Side-chain substitutions in a minibinder against YeiL

An aspartate, with an isoleucine beside it and a phenylalanine nearby, placed a negative charge in a largely hydrophobic site on YeiL, a DNA-binding transcriptional activator from Bacillaceae. A 73-residue minibinder was modelled with its two helices across this site. Nothing was measured: every structure and outcome described here was a computed prediction.

Target sequence: MKNIQDEKLLQTTLQKYKLDKIVDLEKKPPFSLQYYDANEVILHEGTELESLLFLVDGKVKVTSSVATGKSLLLRFVQPFSIIGDIELIRNVSVQSQIKAVEKSLLIGLPRDYVRKTRIRSPFSECVRFSYTWDFKILTTSLLLPS

Starting binder sequence: SDRERLKRMLREIYRAERAYFDAMMQLYKIYDNAKDEEDEKELERLLDEIQRLFNLIIRLKGDFVDFYEEVNQ

Predicted complex (target, then binder):
Amino acid sequence: MKNIQDEKLLQTTLQKYKLDKIVDLEKKPPFSLQYYDANEVILHEGTELESLLFLVDGKVKVTSSVATGKSLLLRFVQPFSIIGDIELIRNVSVQSQIKAVEKSLLIGLPRDYVRKTRIRSPFSECVRFSYTWDFKILTTSLLLPS
Amino acid sequence: SDRERLKRMLREIYRAERAYFDAMMQLYKIYDNAKDEEDEKELERLLDEIQRLFNLIIRLKGDFVDFYEEVNQ
């Protein structure tokens, strides 16, 4: 993972995906901009979630452990998507491995900031995501070896 | 037949994923509009249901993969 110090890219990306609908940008949230290479693990199953993540470029996959030595592919995720929202709301550990399929750009927002400031629901933005990786994609993914 | 069992398993997975998605949509709606203790209880109920559906989906997909591999040995 590479933390990117590029304020212009950050501001352009925040505007592109309308993050002002999710977070009050006037309060200057402590966003981070992070690159992941292909096959790099972004979140390890069972670890503590440290940031709410937004996928803004690239593609990631979600896997879960179901038996010794096996991983079950649950779904692929494309921009724009929120990652870790359920773990944050439920206050539980990371429930699935998140791994970059290709070079991916994420925006991170620290969990302490999210809990303290209570962000708005990403519903309107997540609806696009839900439709793009619908049940066809998920069903087809079950037939691929992990 | 094995093919028919695989089809039934896929339909069961589809129904569970549908229920998960619907519960998530309801969660977000209540999360945005939660005002009182009754709303917070419904939020907690939905979070519990989402956890159950998540665990069910993992089990159902695991069962499907196990059976698919068995019949395609």

In the starting model, Tyr28 on the binder's first helix hydrogen-bonded to that aspartate, Asp85, while the second helix ran from target Ile89 and Arg90 to Leu72 and Leu74. Each candidate was made from the template, meaning the best design so far, and compared with it. All substitutions were in the binder.

Candidate 1. Lysine was put in place of Ile58, a second-helix residue that lightly touched target Ser64, Val66, Leu72 and Leu74. Predicted binding was greatly reduced. The binder could no longer be placed reliably, so the lysine's contacts were unknown. A charged group probably fitted poorly against this mostly nonpolar strand surface, where it would shed water with little compensation.

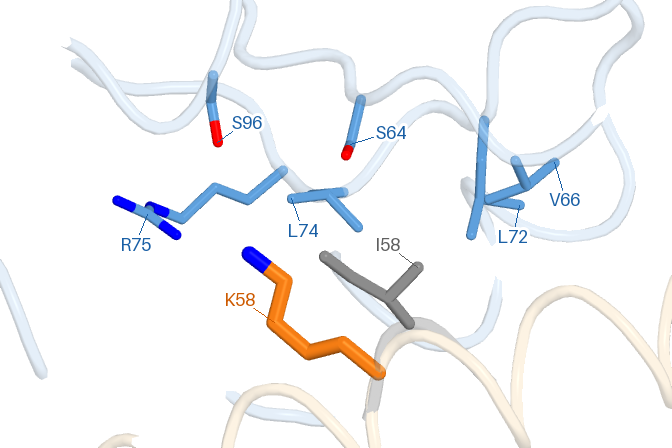
Lysine (orange) in place of Ile58 (gray), overlaid on the template's pose, with target residues including Val66, Leu72 and Leu74 in blue. Throughout, dashed lines are the polar contacts of just the one model drawn; a bond that most other predictions lack is treated as absent in the text.

Candidate 2. Lysine went in place of Tyr28, which packed against target Ser121, Pro122 and Phe123 as well as bonding to Asp85. The candidate ranked lower and was dropped. Its position on the target was uncertain. Although lysine can pair with an aspartate, it presumably could not replace a ring that both covered the target's loop and held a hydroxyl in position.

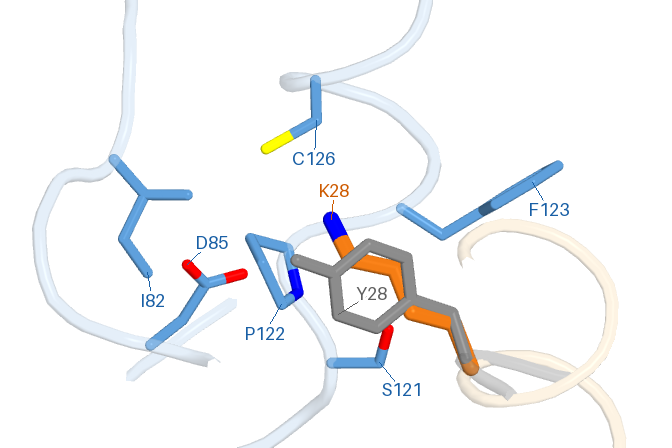
Lysine in place of Tyr28, overlaid on the template's pose near target Asp85, Ser121, Pro122 and Phe123.

Candidate 3. On the second helix, lysine was tried in place of Phe54, whose ring lay against target Leu74 and Gln95. Predicted binding was essentially unchanged, and the template stayed. The lysine hydrogen-bonded to target Ser96 and the backbone of Gln95. Elsewhere, the backbone of binder Tyr31 bonded to target Arg118, while binder Glu17 and Arg18 left target Phe135. Polar contacts seemed to make up for lost packing.

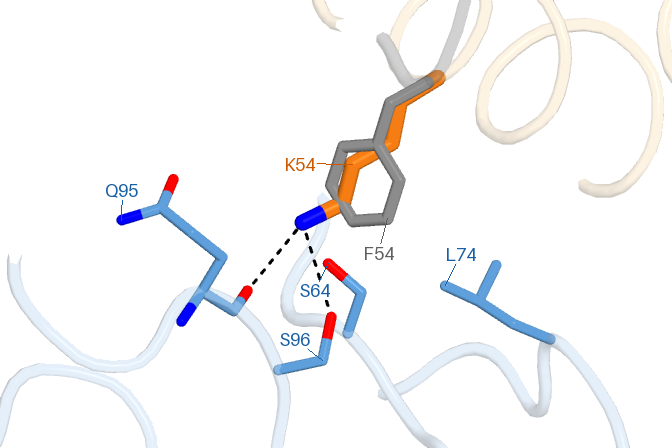
Lysine in place of Phe54, with target Ser64, Leu74, Gln95 and Ser96.

Candidate 4. Arginine was put in place of Met24, which rested on target Ile86 from the first helix. The substitution was predicted to improve binding, and this candidate became the template. Arg24 kept the Ile86 contact and formed a salt bridge with target Asp85. Among other adjustments, binder Gln51 moved its hydrogen bond from target Arg90 to Gln95. Arginine likely suited this spot because its long stem could pack like methionine while its tip met the carboxylate.

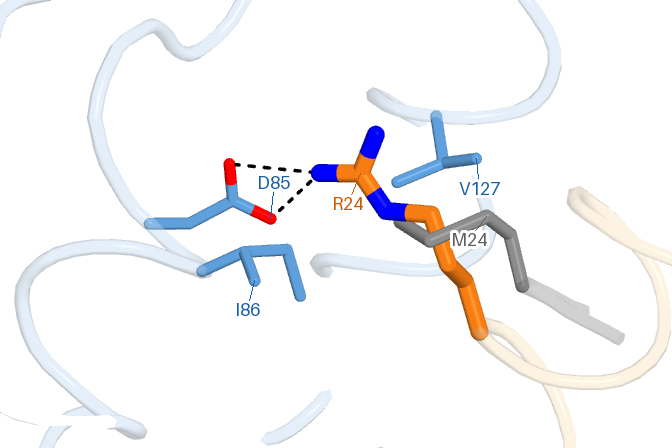
Arginine in place of Met24, with target Asp85, Ile86 and Val127.

Candidate 5. Tyrosine went in place of neighbouring Met25, which in this template touched target Ser124. The candidate scored above the template and replaced it. The tyrosine made no consistent contact with the target, so the contacts did not explain the gain.

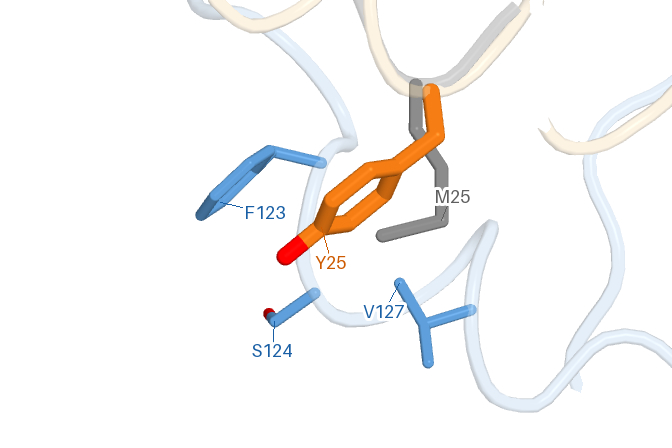
Tyrosine in place of Met25, with target Phe123, Ser124 and Val127.

Candidate 6. Histidine was tried in place of Glu17, a first-helix residue that only grazed target Leu74. The predicted effect was negative, and glutamate stayed. The histidine brushed target Leu74, Tyr131 and Leu138. Hydrogen bonds appeared elsewhere, but binder Phe64 lost its packing against target Leu142. Removing a negative charge in the neighbourhood of target Arg75 may have contributed.

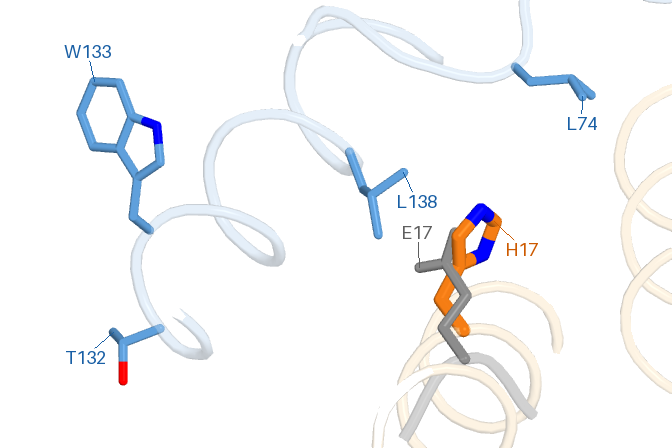
Histidine in place of Glu17, with target Leu74, Thr132, Trp133 and Leu138.

Candidate 7. Isoleucine was put in place of Leu43, which sat on the second helix without a regular partner on the target. The candidate ranked about level with the template and was not kept. Ile43 only just reached target Arg118, consistent with an exchange of similar side chains at the interface's edge.

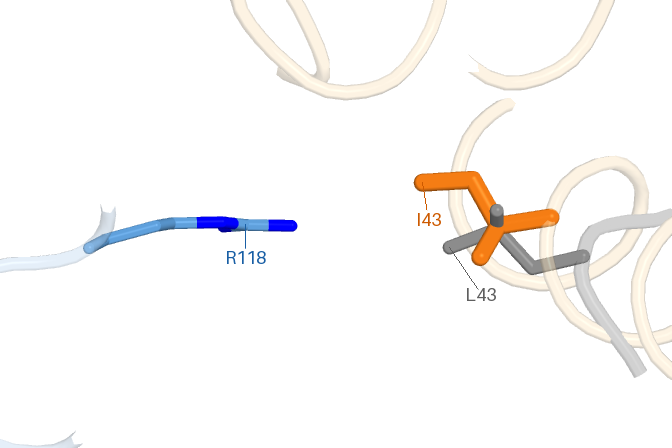
Isoleucine in place of Leu43, with target Arg118.

Candidate 8. Early in the first helix, alanine went in place of Lys7, which had no lasting contact with the target. This was predicted to impair binding severely, and lysine stayed. No dependable arrangement of the complex emerged. The contacts offered no explanation, although an indirect effect on the binder's own structure was possible.

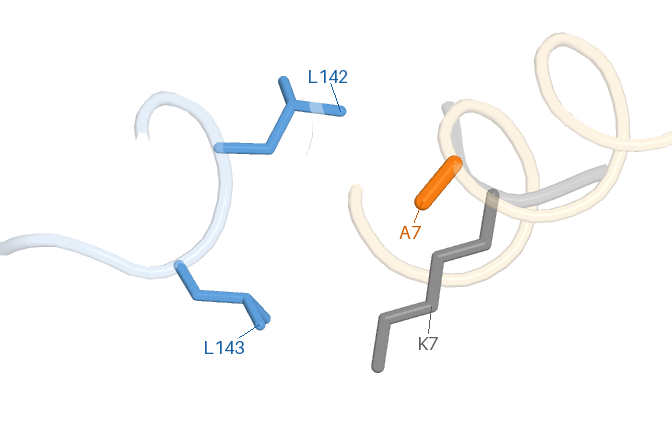
Alanine in place of Lys7, overlaid on the template's pose, with target Leu142 and Leu143.

Candidate 9. Proline was tried in place of Phe21, which packed against target Arg75 and Tyr131 from the middle of the first helix. Predicted binding was about the same, and phenylalanine was retained. The proline still met Tyr131, while binder Arg24 bonded to the backbone of target Ile82 and binder Phe64 reached target Leu143. These gains may have offset the missing ring, though proline's tendency to disrupt helices warranted caution.

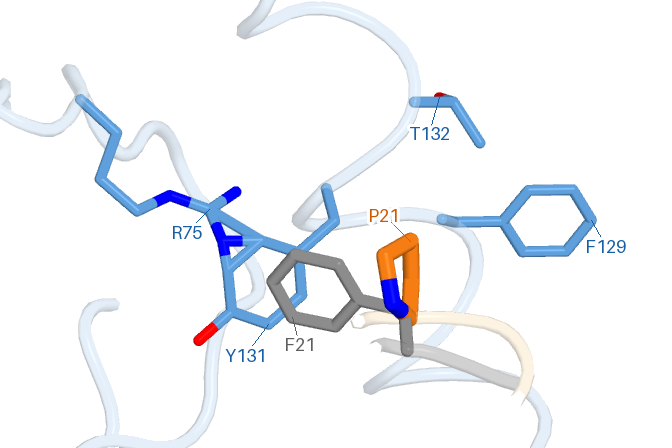
Proline in place of Phe21, with target Arg75, Phe129, Tyr131 and Thr132.

Candidate 10. In the loop between the binder's helices, glycine was put in place of Asp32, which touched target Ser121 and hydrogen-bonded to its backbone. The candidate ranked higher and became the template. Gly32 merely skimmed target Ile119 and Arg120, but binder Tyr28 and Tyr31 now packed against Ile119, and binder Glu17 formed a salt bridge with target Arg75. Some packing on target Pro122 and Leu74 was lost. A smaller, more flexible residue may have let the neighbouring tyrosines settle against the target's loop.

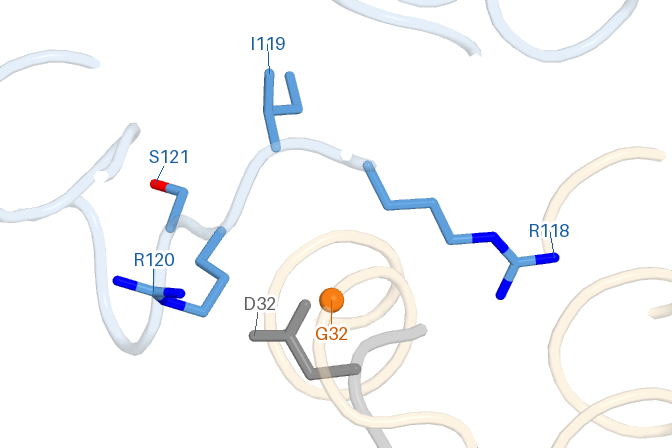
Glycine in place of Asp32, with target Arg118, Ile119, Arg120 and Ser121.

Candidate 11. Asparagine went in place of Arg24, which paired with target Asp85 and lay against Ile86. The candidate scored far below the template, so arginine stayed. Asn24 made only glancing contact with target Ile86, Phe123 and Tyr131. The salt bridge to Asp85 vanished, as did the one between binder Glu17 and target Arg75. Being short and neutral, asparagine probably supplied neither arginine's charge pairing nor the packing that methionine had also offered.

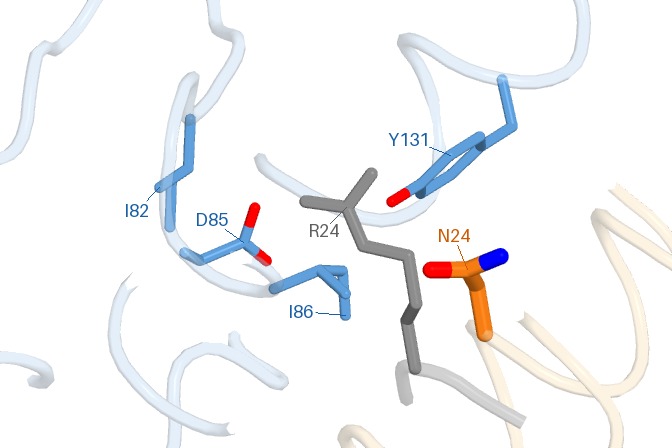
Asparagine in place of Arg24, with target Ile82, Asp85, Ile86 and Tyr131.

Candidate 12. Methionine was put back in place of Tyr25, which by now rested on target Ser124 and Arg128. The predicted effect was neutral, and the template kept tyrosine. Met25 packed against target Phe123, binder Tyr28 regained target Pro122, and binder Phe21 lost target Arg75. Tyrosine's earlier advantage apparently depended on the surrounding design.

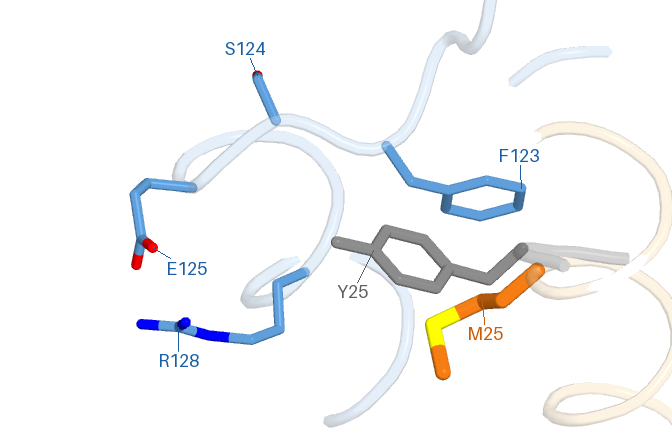
Methionine in place of Tyr25, with target Phe123, Ser124 and Arg128.

Candidate 13. Methionine was tried in place of Leu10, a first-helix residue without a persistent target contact. Predicted binding hardly moved, and leucine stayed. Met10 reached target Thr139, but this peripheral contact seemed to add little.

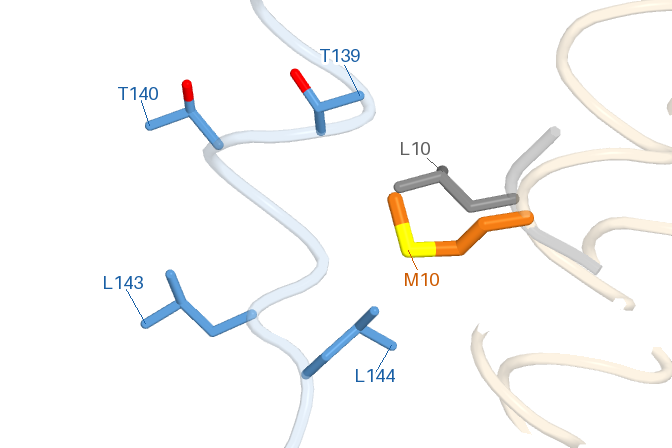
Methionine in place of Leu10, with target Thr139, Thr140, Leu143 and Leu144.

Candidate 14. Serine went in place of the same Leu10, still without a regular partner in the template. This candidate also ranked about level and was set aside. Ser10 grazed target Trp133 and Phe135, while target Arg90 traded a hydrogen bond with binder Gln51 for a salt bridge with binder Asp48. Tolerance of both a long nonpolar and a small polar residue suggested that little depended on position 10.

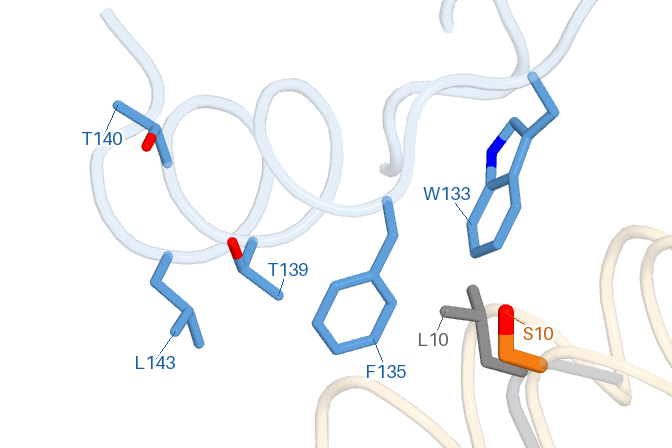
Serine in place of Leu10, with target Trp133, Phe135 and Thr139.

Candidate 15. Late in the second helix, aspartate was put in place of Phe64, which had no stable target contact in this template. Predicted binding was sharply reduced, and the substitution was discarded. Asp64 found no partner either, and the binder shifted on the target. Binder Gln51 lost target Arg90, while binder Asp48 and Asp66 formed salt bridges with target Arg90 and Lys70, respectively. Since Phe64 touched target Leu142 or Leu143 in other models, a carboxylate may have been unwelcome near those leucines.

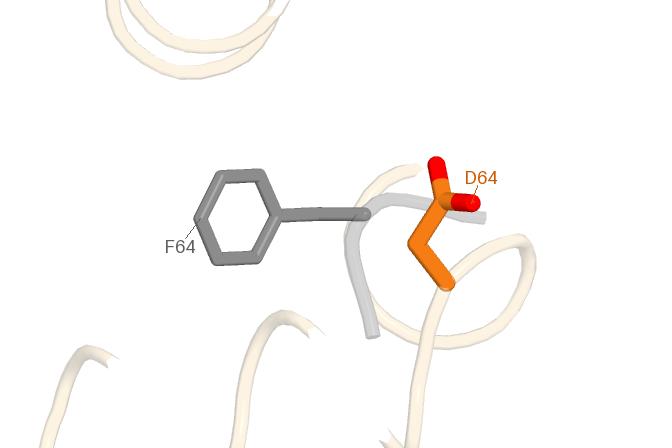
Aspartate in place of Phe64, with the template binder overlaid on the new pose and no target residue near enough to draw.

Candidate 16. This candidate combined phenylalanine in place of Arg18, methionine in place of Tyr25 and isoleucine in place of Leu43. Arg18, on the first helix, had no regular target contact, Tyr25 lay against target Ser124 and Arg128, and Leu43 brushed target Arg118. Predicted binding was improved, and all three entered the template. Phe18 had no consistent partner, Met25 packed against target Phe123, and Ile43 still brushed Arg118. Binder Arg24 moved its packing from target Ile86 to Phe123, and binder Tyr28 regained target Pro122. Closer packing around that loop might have helped, but no single substitution could be credited: the latter two had been neutral alone, and the first was never isolated.

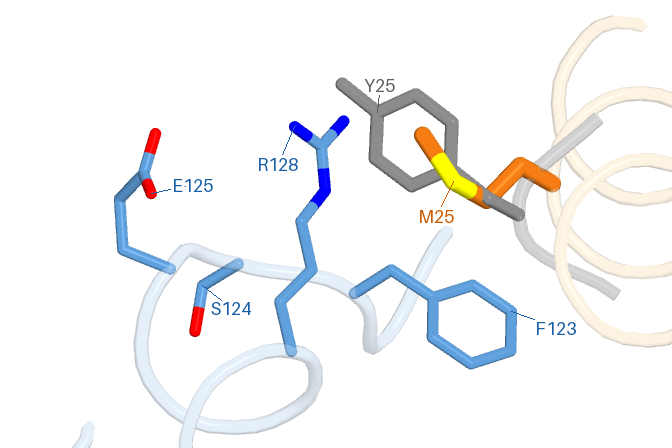
Methionine in place of Tyr25, with target Phe123, Ser124, Glu125 and Arg128.

Candidate 17. Tyrosine went in place of Lys7, which still lacked a lasting target contact. The candidate scored on a par with the template and was not adopted. Tyr7 found no partner either, and the result suggested that a positive charge was unnecessary here.

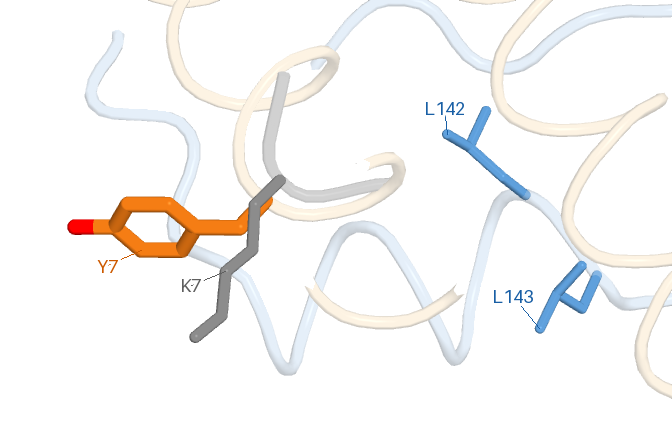
Tyrosine in place of Lys7, with target Leu142 and Leu143.

Candidate 18. Arginine was tried in place of the same unengaged Lys7. Predicted binding was effectively unchanged, and lysine stayed. Arg7 made no regular contact, and binder Phe64 lost its packing against target Leu142. Since lysine, tyrosine and arginine were tolerated and alanine was not, size may have mattered here, for reasons the contacts did not reveal.

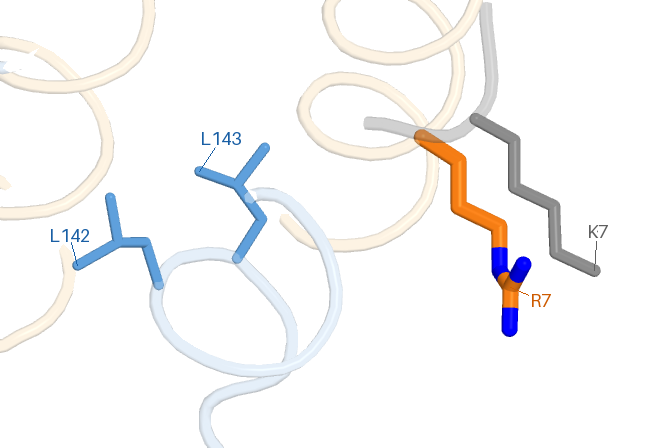
Arginine in place of Lys7, with target Leu142 and Leu143.

Candidate 16 was the best design overall, ranking far higher than the start, with a confidently predicted interface. It carried phenylalanine in place of Arg18, arginine in place of Met24, glycine in place of Asp32 and isoleucine in place of Leu43, while position 25 had returned to methionine.

Final binder sequence: SDRERLKRMLREIYRAEFAYFDARMQLYKIYGNAKDEEDEKEIERLLDEIQRLFNLIIRLKGDFVDFYEEVNQ

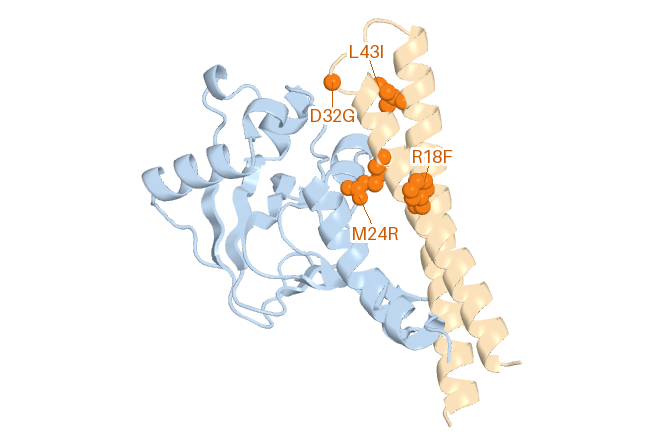
The final complex, with the target in pale blue, the binder in pale orange and side chains differing from the start as orange spheres.

Against this target, the predictions favored a long, positive side chain at binder position 24 and a tyrosine at 28, both engaging target Asp85 and Phe123, with glycine in the loop at 32. They also favored glutamate at 17, facing target Arg75, and hydrophobic residues at 58 and 64, facing target Leu74 and Leu142. Binder Tyr31, Leu47, Gln51 and Lys61 also contributed to the modelled interface but were never varied, while positions 10, 21, 25 and 54 tolerated the alternatives tried. The predictions argued against lysine at 28 or 58, aspartate at 64, histidine at 17, a short neutral residue at 24 and alanine at 7.